Changing a two-helix binder for a Streptomyces STAS domain

The target is a STAS domain-containing protein from Streptomyces, and the binder is a 68-residue minibinder.

Target sequence: MTTSTSPGQQLPLAISADDERVIVTFHGVLYSSMALALEEQLQDPRLSGSREWLFDMGAVERIDLVCAYALLRVAGAAAAPSVRVTHANRRVERTLHHAGLHAVATFDA
Starting binder, the first baseline: MNFDSEERIEEIERFIPELVDLIDRKIRVLEREAKESGDEEVFIAIKDLKKIIKKLERLYEIIEEEED

In silico complex, binder last:
């Protein structure tokens, strides 16, 4: 079991999978500078091997527009997974909406 | 506060994301070119465009804070 801190390529997310879906838990602030690394980390085989993705935003304070567009690109790729976003605060949800993520994802409370 | 001010803010809220998307798409093309060529002028252009993105993100953040 690794510690909560990994030097080198630390993004504010954790990926876990269960029988039916993969859960990506984000936290803190998703800055524009993270966007390419975010897209690369979401190439994780656990996501590509699953048809249902859950983006848990409950611990996210803010997301930059470039990161919101990065999530749109990942969620809109071929394979067309079922994507849900949960617990986004009002500001995060508004930013994701402005980037167009609602066209490919369902937003839950 | 009046309707004109709110309408202008809403227009800016629509335009900033569109500008960020367009600039970000251009940056991605340029990054591929820079990786292949190593051209220093392309790297400088990328850096300048990222500064513009950062300013647009900050402006967007300010506007969103006033709406909360």
């Amino acid at each position: 079991m690794t510690t909560s801190t990994s030097p080198g390529q630390q993004l504010p997310l954790a990926i876990s999978a269960d029988d039916e879906r993969v859960i990506v838990t984000f936290h803190g602030v998703l800055y524009s500078s993270m966007a390419l690394a975010l897209e690369e980390q979401l190439q994780d085989p656990r996501l590509s091997g699953s048809r249902e993705w859950l983006f848990d935003m409950g611990a996210v304070e803010r997301i930059d527009l470039v990161c919101a567009y990065a999530l749109l690109r990942v969620a809109g790729a071929a394979a067309a997974p079922s994507v849900r976003v949960t617990h986004a605060n009002r500001r995060v949800e508004r930013t994701l909406h402005h980037a167009g993520l609602h066209a490919v994802a369902t937003f839950d409370a | 506060m009046n309707f004109d001010s709110e309408e202008r803010i809403e227009e800016i809220e629509r335009f900033i994301p569109e500008l960020v998307d367009l600039i970000d798409r251009k940056i991605r093309v340029l990054e591929r070119e820079a990786k292949e060529s190593g051209d220093e002028e392309v790297f400088i252009a990328i850096k300048d465009l990222k500064k513009i993105i950062k300013k647009l993100e900050r402006l967007y953040e300010i506007i969103e804070e006033e709406e909360d």

Every structure and every change in binding described here is a computational model's prediction; none of it has been observed in an experiment.

What happens with I16R + E64K? On the binder's helix 1, I16 only grazes the target's L65. On helix 2, E64 lies against the target's R94 and forms a salt bridge with it. The pair brings a large predicted loss, and the baseline stays as it is. The model finds no reliable placement for either new side chain, so there are no new contacts to read. K64 would put a positive charge where R94 is already positive, a likely problem, but the two mutations are not separated.

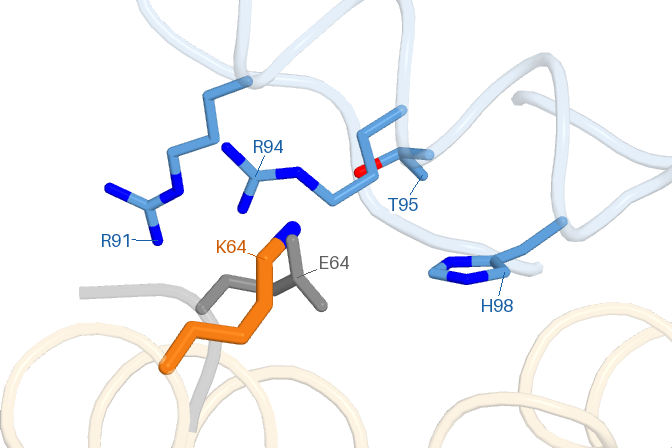
E64K on the binder, laid onto the earlier design's pose, with the old side chain gray, the new one orange and the target's R91, R94, T95 and H98 blue. Throughout, dashed lines are the polar contacts of just the one model drawn; the description keeps to bonds found in a majority of the models.

Can a larger hydrophobic residue replace the proline on helix 1, as in P17L? P17 packs against the target's L65 and H98, and its backbone hydrogen-bonds to Y69. Predicted affinity decreases sharply, so P17 stays. L17 has no dependable modelled position. Leucine is bulkier than proline, and the likely trouble is a lack of room beside L65 and H98.

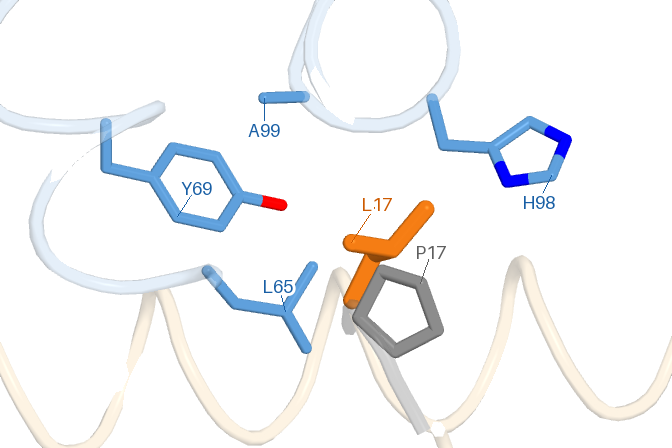
P17L on the binder, with the target's L65, Y69, H98 and A99.

What does E57H do in the middle of helix 2? The side chain of E57 hydrogen-bonds to the target's S32 and to the backbone of L65 and V66. It also packs on D64 and L65, despite sitting near D64's like charge. The mutation is computed to be strongly unfavorable, and the baseline keeps E57. H57 cannot be placed with confidence. Histidine has a different shape and lacks glutamate's carboxylate, so it probably cannot rebuild that set of hydrogen bonds.

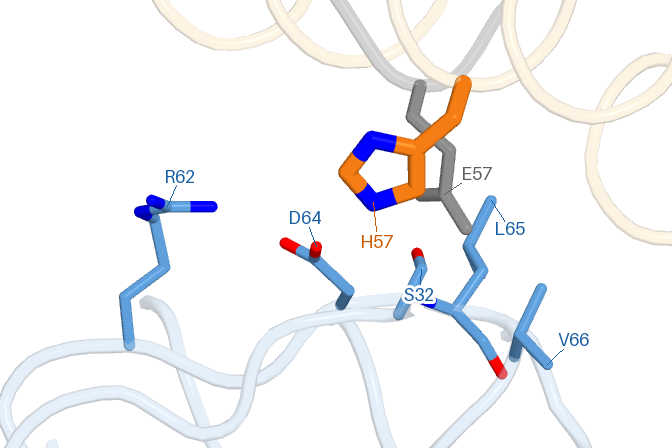
E57H on the binder, with the target's S32, R62, D64, L65 and V66.

How does the interface respond to D24V + D68E? D24, on helix 1, forms a salt bridge with the target's R73; D68, at the binder's C-terminal end, forms one with R94. This candidate shows a large predicted loss and is set aside. V24 makes only slight contact with V66 and R73, and E68 comes loosely near R90. Elsewhere, the binder's E64 trades its salt bridge with R94 for one with R91, and R25 no longer sits near R73. Losing the negative charge opposite R73 may well matter, though D68E changes at the same time.

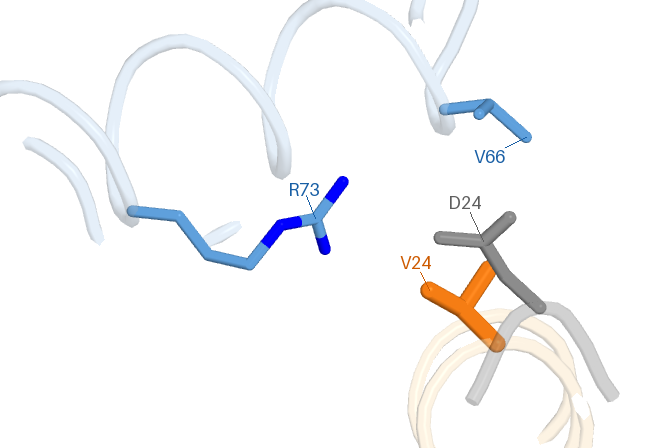
D24V on the binder, with the target's V66 and R73.

Would a more flexible side chain suit position 17, as in P17M? The baseline still has P17, packed on the target's L65 and H98 with its backbone bonded to Y69. Again the predicted loss is large, and proline remains. M17 has no trustworthy pose. Methionine is flexible but long, which fits the idea that bulk is poorly tolerated here.

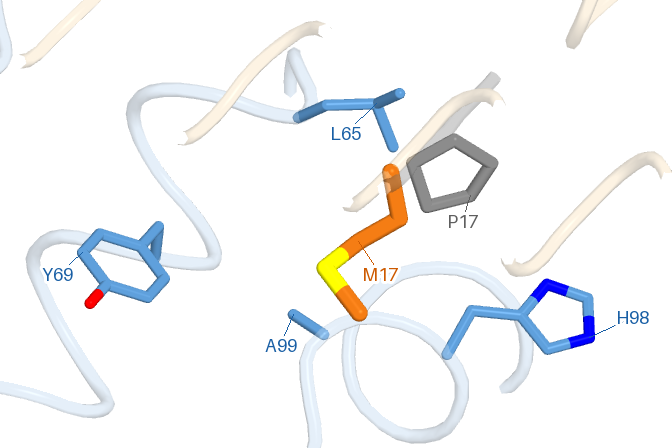
P17M on the binder, with the target's L65, Y69, H98 and A99.

What if two glutamates on helix 2 lose their charge, as in E57L + E65Q? E57 holds the hydrogen bonds to S32 and to the backbone of L65 and V66, while E65 forms a salt bridge with the target's R91. Predicted affinity falls a long way, and neither mutation is kept. Neither new residue is placed reliably. Leucine cannot form side-chain hydrogen bonds and glutamine carries no charge, so either change could contribute; this candidate cannot say how much.

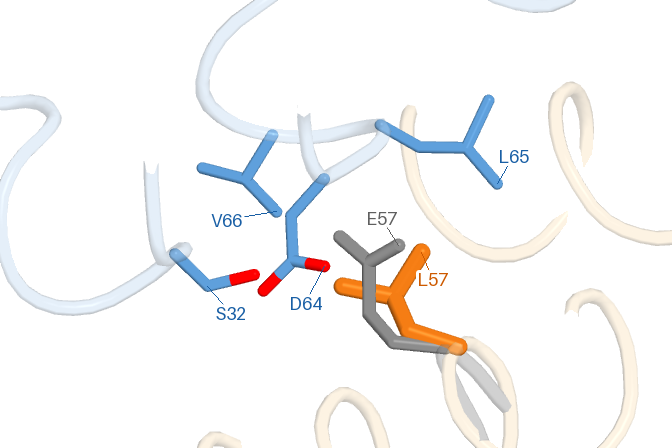
E57L on the binder, laid onto the earlier design's pose, with the target's S32, D64, L65 and V66.

Can the charge on helix 1 be reversed with R28E? R28 forms a salt bridge with the target's E39 and packs along R73, even though R73 is also positive. The result is a clear predicted loss, and R28 stays in the baseline. E28 makes no lasting contact with the target, and the binder's R25 also moves out of R73's neighborhood. The likely cost is the arginine's own contacts, including its attraction to E39.

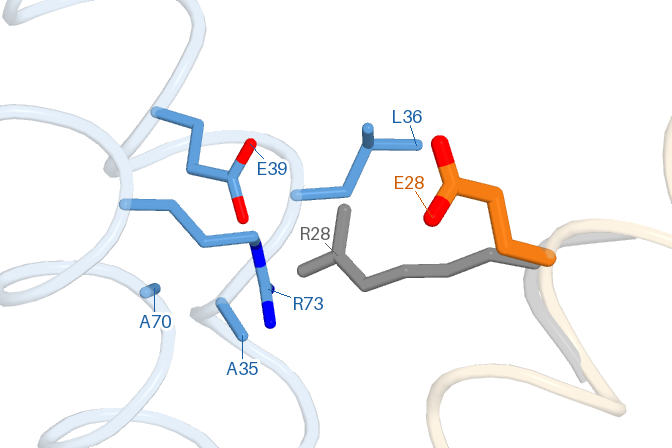
R28E on the binder, with the target's A35, L36, E39, A70 and R73.

Does position 20 accept a charged residue, as in V20R? V20, on helix 1, packs against the target's L65. The mutation is computed to be highly unfavorable, and valine is retained. The model gives R20 no confident location. A long, charged side chain is probably a poor match for a spot where a small nonpolar one meets leucine.

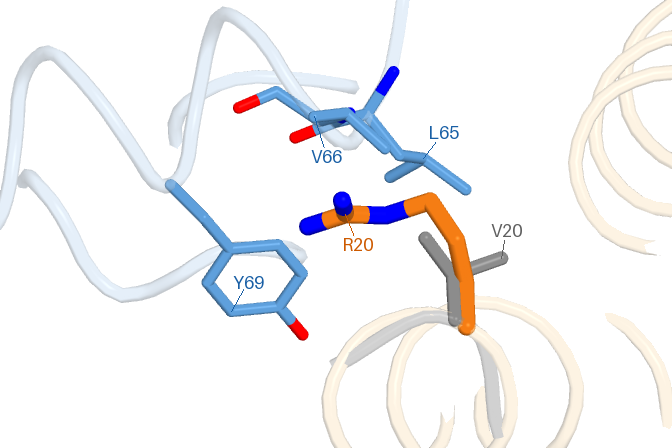
V20R on the binder, laid onto the earlier design's pose, with the target's L65, V66 and Y69.

What follows from P17A + E67L? P17 has the contacts already described with L65, H98 and Y69, while E67, near the end of helix 2, only skims the target's R94. Here there is a predicted gain, and both mutations enter the baseline. A17 keeps all of P17's contacts, and L67 remains loosely near R94. The contacts therefore do not explain the improvement. Alanine's small size may suit position 17, but the credit cannot be divided between the two.

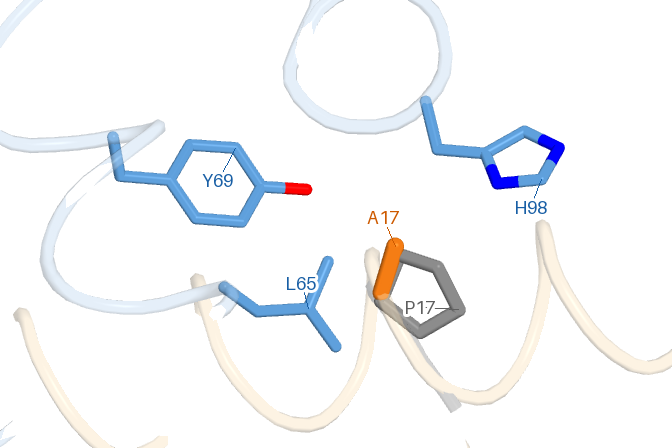
P17A on the binder, with the target's L65, Y69 and H98.

Is the salt bridge at position 64 needed, or will E64S do? In the new baseline, E64 still pairs with the target's R94. Predicted affinity increases, and S64 joins A17 and L67 in the baseline. The backbone of S64 now hydrogen-bonds to R94. In addition, E13 gains a hydrogen bond to H98 and the backbone of E61 gains one to R91, while Y60 loses its bond to H98. Serine's small size may leave room for this rearrangement.

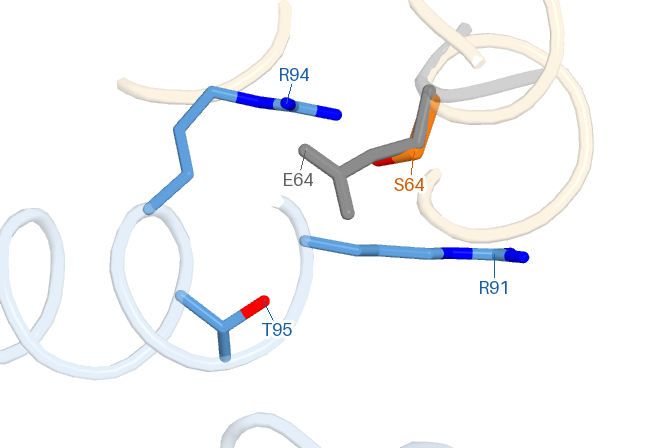
E64S on the binder, with the target's R91, R94 and T95.

What does a shorter, uncharged residue do on helix 1, as in R14T? R14 touches the target's H98 only lightly. The change is computed to be unfavorable, and R14 stays. T14 actually gains a hydrogen bond to H98, while the binder's E61 ends up near the like charge of D64. These contacts do not clearly account for the loss; an extra hydrogen bond is no guarantee of a better prediction.

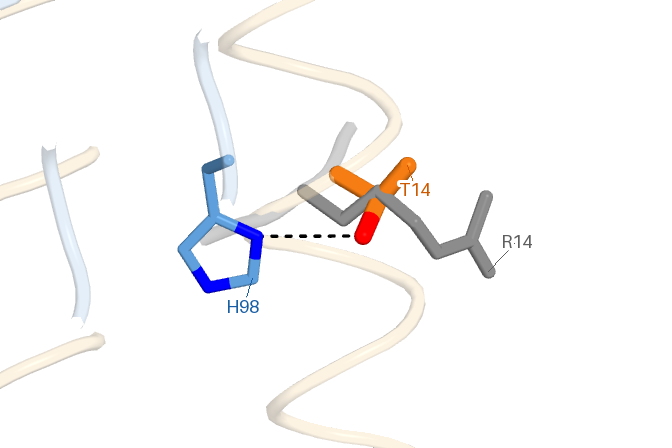
R14T on the binder, with the target's H98.

Does L19A matter? L19 is on helix 1 but has no steady contact with the target. Predicted affinity is essentially unchanged, and the baseline keeps leucine. A19 does not touch the target either, which probably explains the lack of effect.

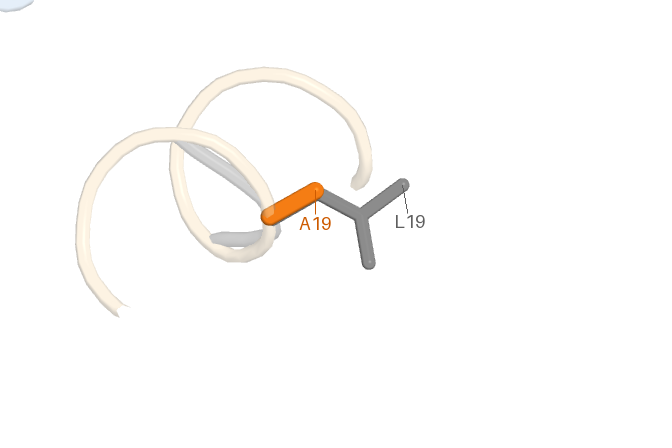
L19A on the binder, with no target residue close enough to be drawn.

Can E10Y + E65D strengthen the edges of the interface? E10, on helix 1, lies loosely near the target's R94 and H98; E65, on helix 2, now only brushes R91. The prediction barely moves, and neither mutation is adopted. Y10 packs on R94 and H98, and D65 forms a salt bridge with R91, but E61 comes close to D64. That like-charge approach may offset some of the added contact.

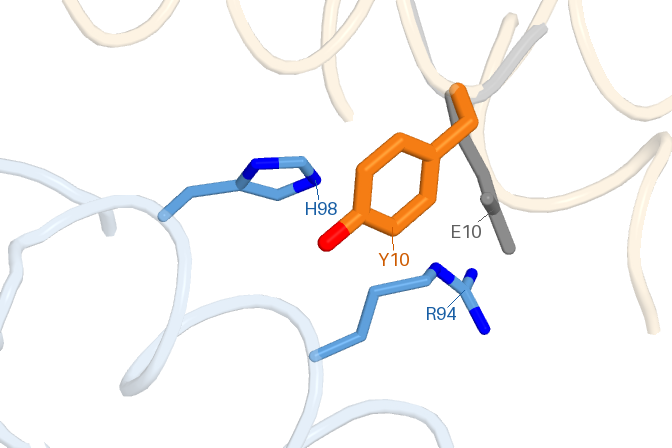
E10Y on the binder, with the target's R94 and H98.

What if position 65 becomes positive, as in E65K? E65 has only its loose approach to the target's R91. No meaningful change is predicted, so glutamate stays. K65 is just as loosely placed, and the backbone of E61 loses its hydrogen bond to R91. With so little contact at position 65, its charge may count for little.

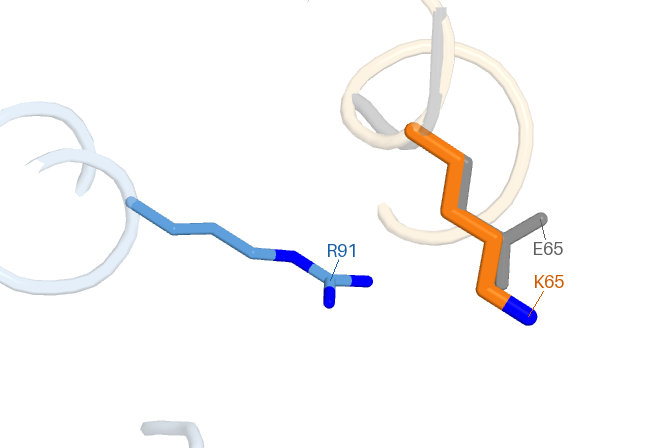
E65K on the binder, with the target's R91.

Can aromatic rings take over from two acids, as in E13H + E61W? E13, on helix 1, packs on the target's R94 and H98, with a salt bridge to R94 and a hydrogen bond to H98. E61, on helix 2, packs on and pairs with R62, and its backbone bonds to R91. The candidate scarcely differs from the baseline in predicted affinity and is not carried forward. H13 still packs on R94 and H98, and W61 on R62, but both salt bridges are gone. R14 now packs on H98, D24 packs on V66 and Y60 bonds to H98, while S64 loses its backbone bond to R94. The new packing may roughly balance what is lost.

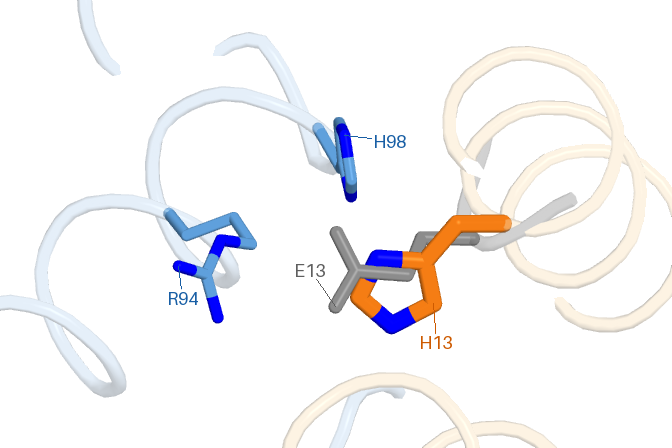
E13H on the binder, with the target's R94 and H98.

How much do two polar residues on helix 1 contribute, as tested by D21S + R28A? D21 packs on the target's Y69; R28 packs on R73 despite the like charge. A predicted loss follows, and both original residues remain. S21 still packs on Y69, but A28 has no steady contact. R14 gains packing on H98, E61 moves near D64, E57 no longer packs on L65, and E61's backbone bond to R91 disappears. Alanine is probably too short to replace R28's packing, though D21S may also play a part.

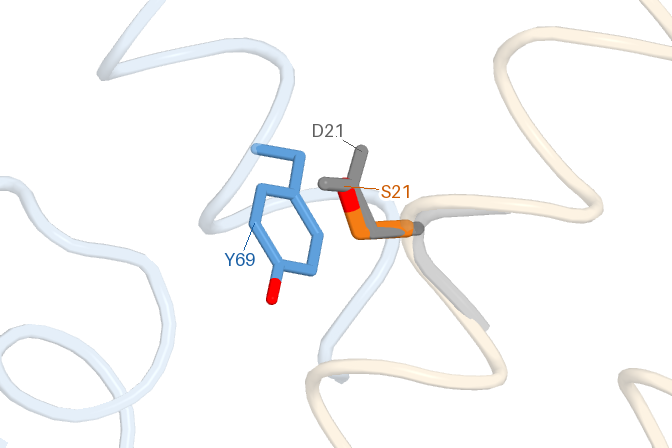
D21S on the binder, with the target's Y69.

Does a shorter acid serve at position 61, as in E61D? E61 packs on and pairs with the target's R62, and its backbone bonds to R91. Predicted affinity holds about level, and E61 stays. D61 forms salt bridges with both R62 and R91, but it sits near D64 and loses the packing and the backbone bond; V20 also packs on Y69. Keeping the negative charge probably helps to balance these changes.

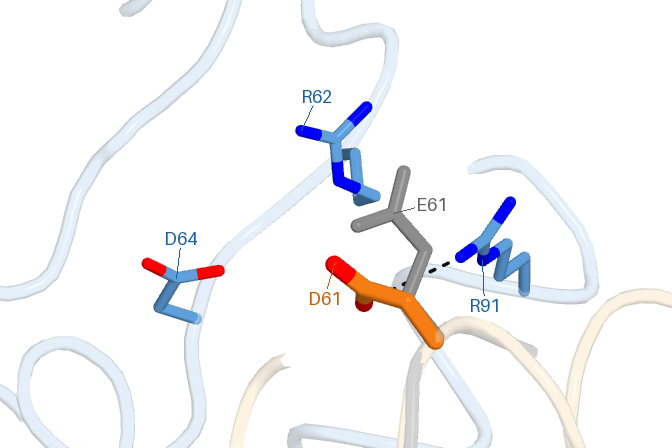
E61D on the binder, with the target's R62, D64 and R91.

Could E57R turn the nearby D64 into a partner? E57 still bonds to S32 and to the backbone of L65 and V66, with D64's like charge close by. The predicted loss is large, and E57 remains. R57 does form a salt bridge with D64 and keeps a hydrogen bond to S32. But the packing on D64 and L65 and the bonds to the backbone of L65 and V66 are gone, as are R28's packing on R73 and E61's on R62. One salt bridge apparently does not make up for that network.

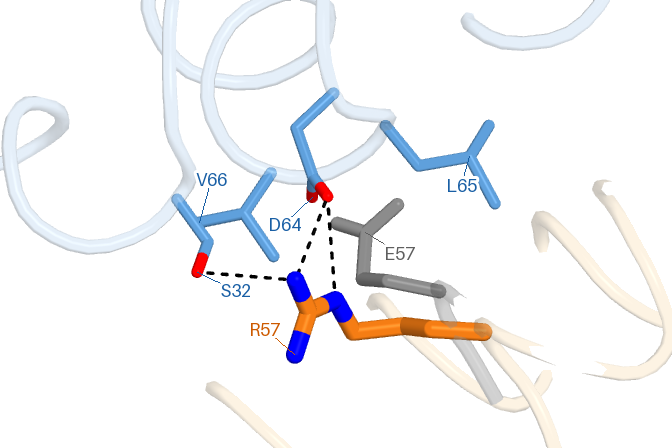
E57R on the binder, with the target's S32, D64, L65 and V66.

The best design overall is the baseline carrying P17A + E67L + E64S, with a predicted gain over the starting binder.

Final binder: MNFDSEERIEEIERFIAELVDLIDRKIRVLEREAKESGDEEVFIAIKDLKKIIKKLERLYEIISEELD

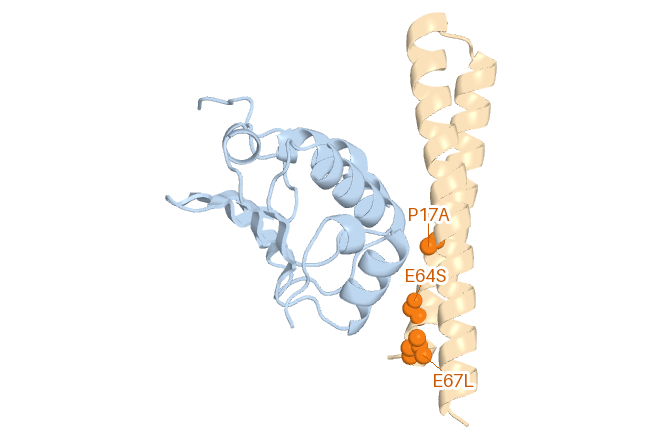
The whole final complex, with the target pale blue, the binder pale orange and the side chains that differ from the start as orange spheres.

What, then, does this target want from a binder? The predictions favor glutamate at position 57 most consistently: histidine and arginine each fail there alone, and leucine fails alongside another change. Its side chain reaches S32 and the backbone of L65 and V66 together. Next to L65, they favor a small residue at 17, where leucine and methionine are too costly, and a nonpolar one at 20 rather than arginine. Alanine at 17 is promising, but its gain came with E67L.

Around the target's arginines, the lessons are more particular. An acid at 24 facing R73 looks worth keeping, though it was tested only alongside D68E. Arginine at 28 is favored for its contacts with R73, and glutamate is a poor substitute. At 64, small serine is favored over glutamate, while lysine facing R94 is best avoided, with the doubt that it was tested alongside I16R. Position 61 accepts aspartate, and perhaps tryptophan, against R62. Position 65 tolerates a change of charge, and 19 tolerates alanine. Above all, the predictions favor protecting the network around E57 and the close fit at 17 and 20 over adding single contacts at the edge.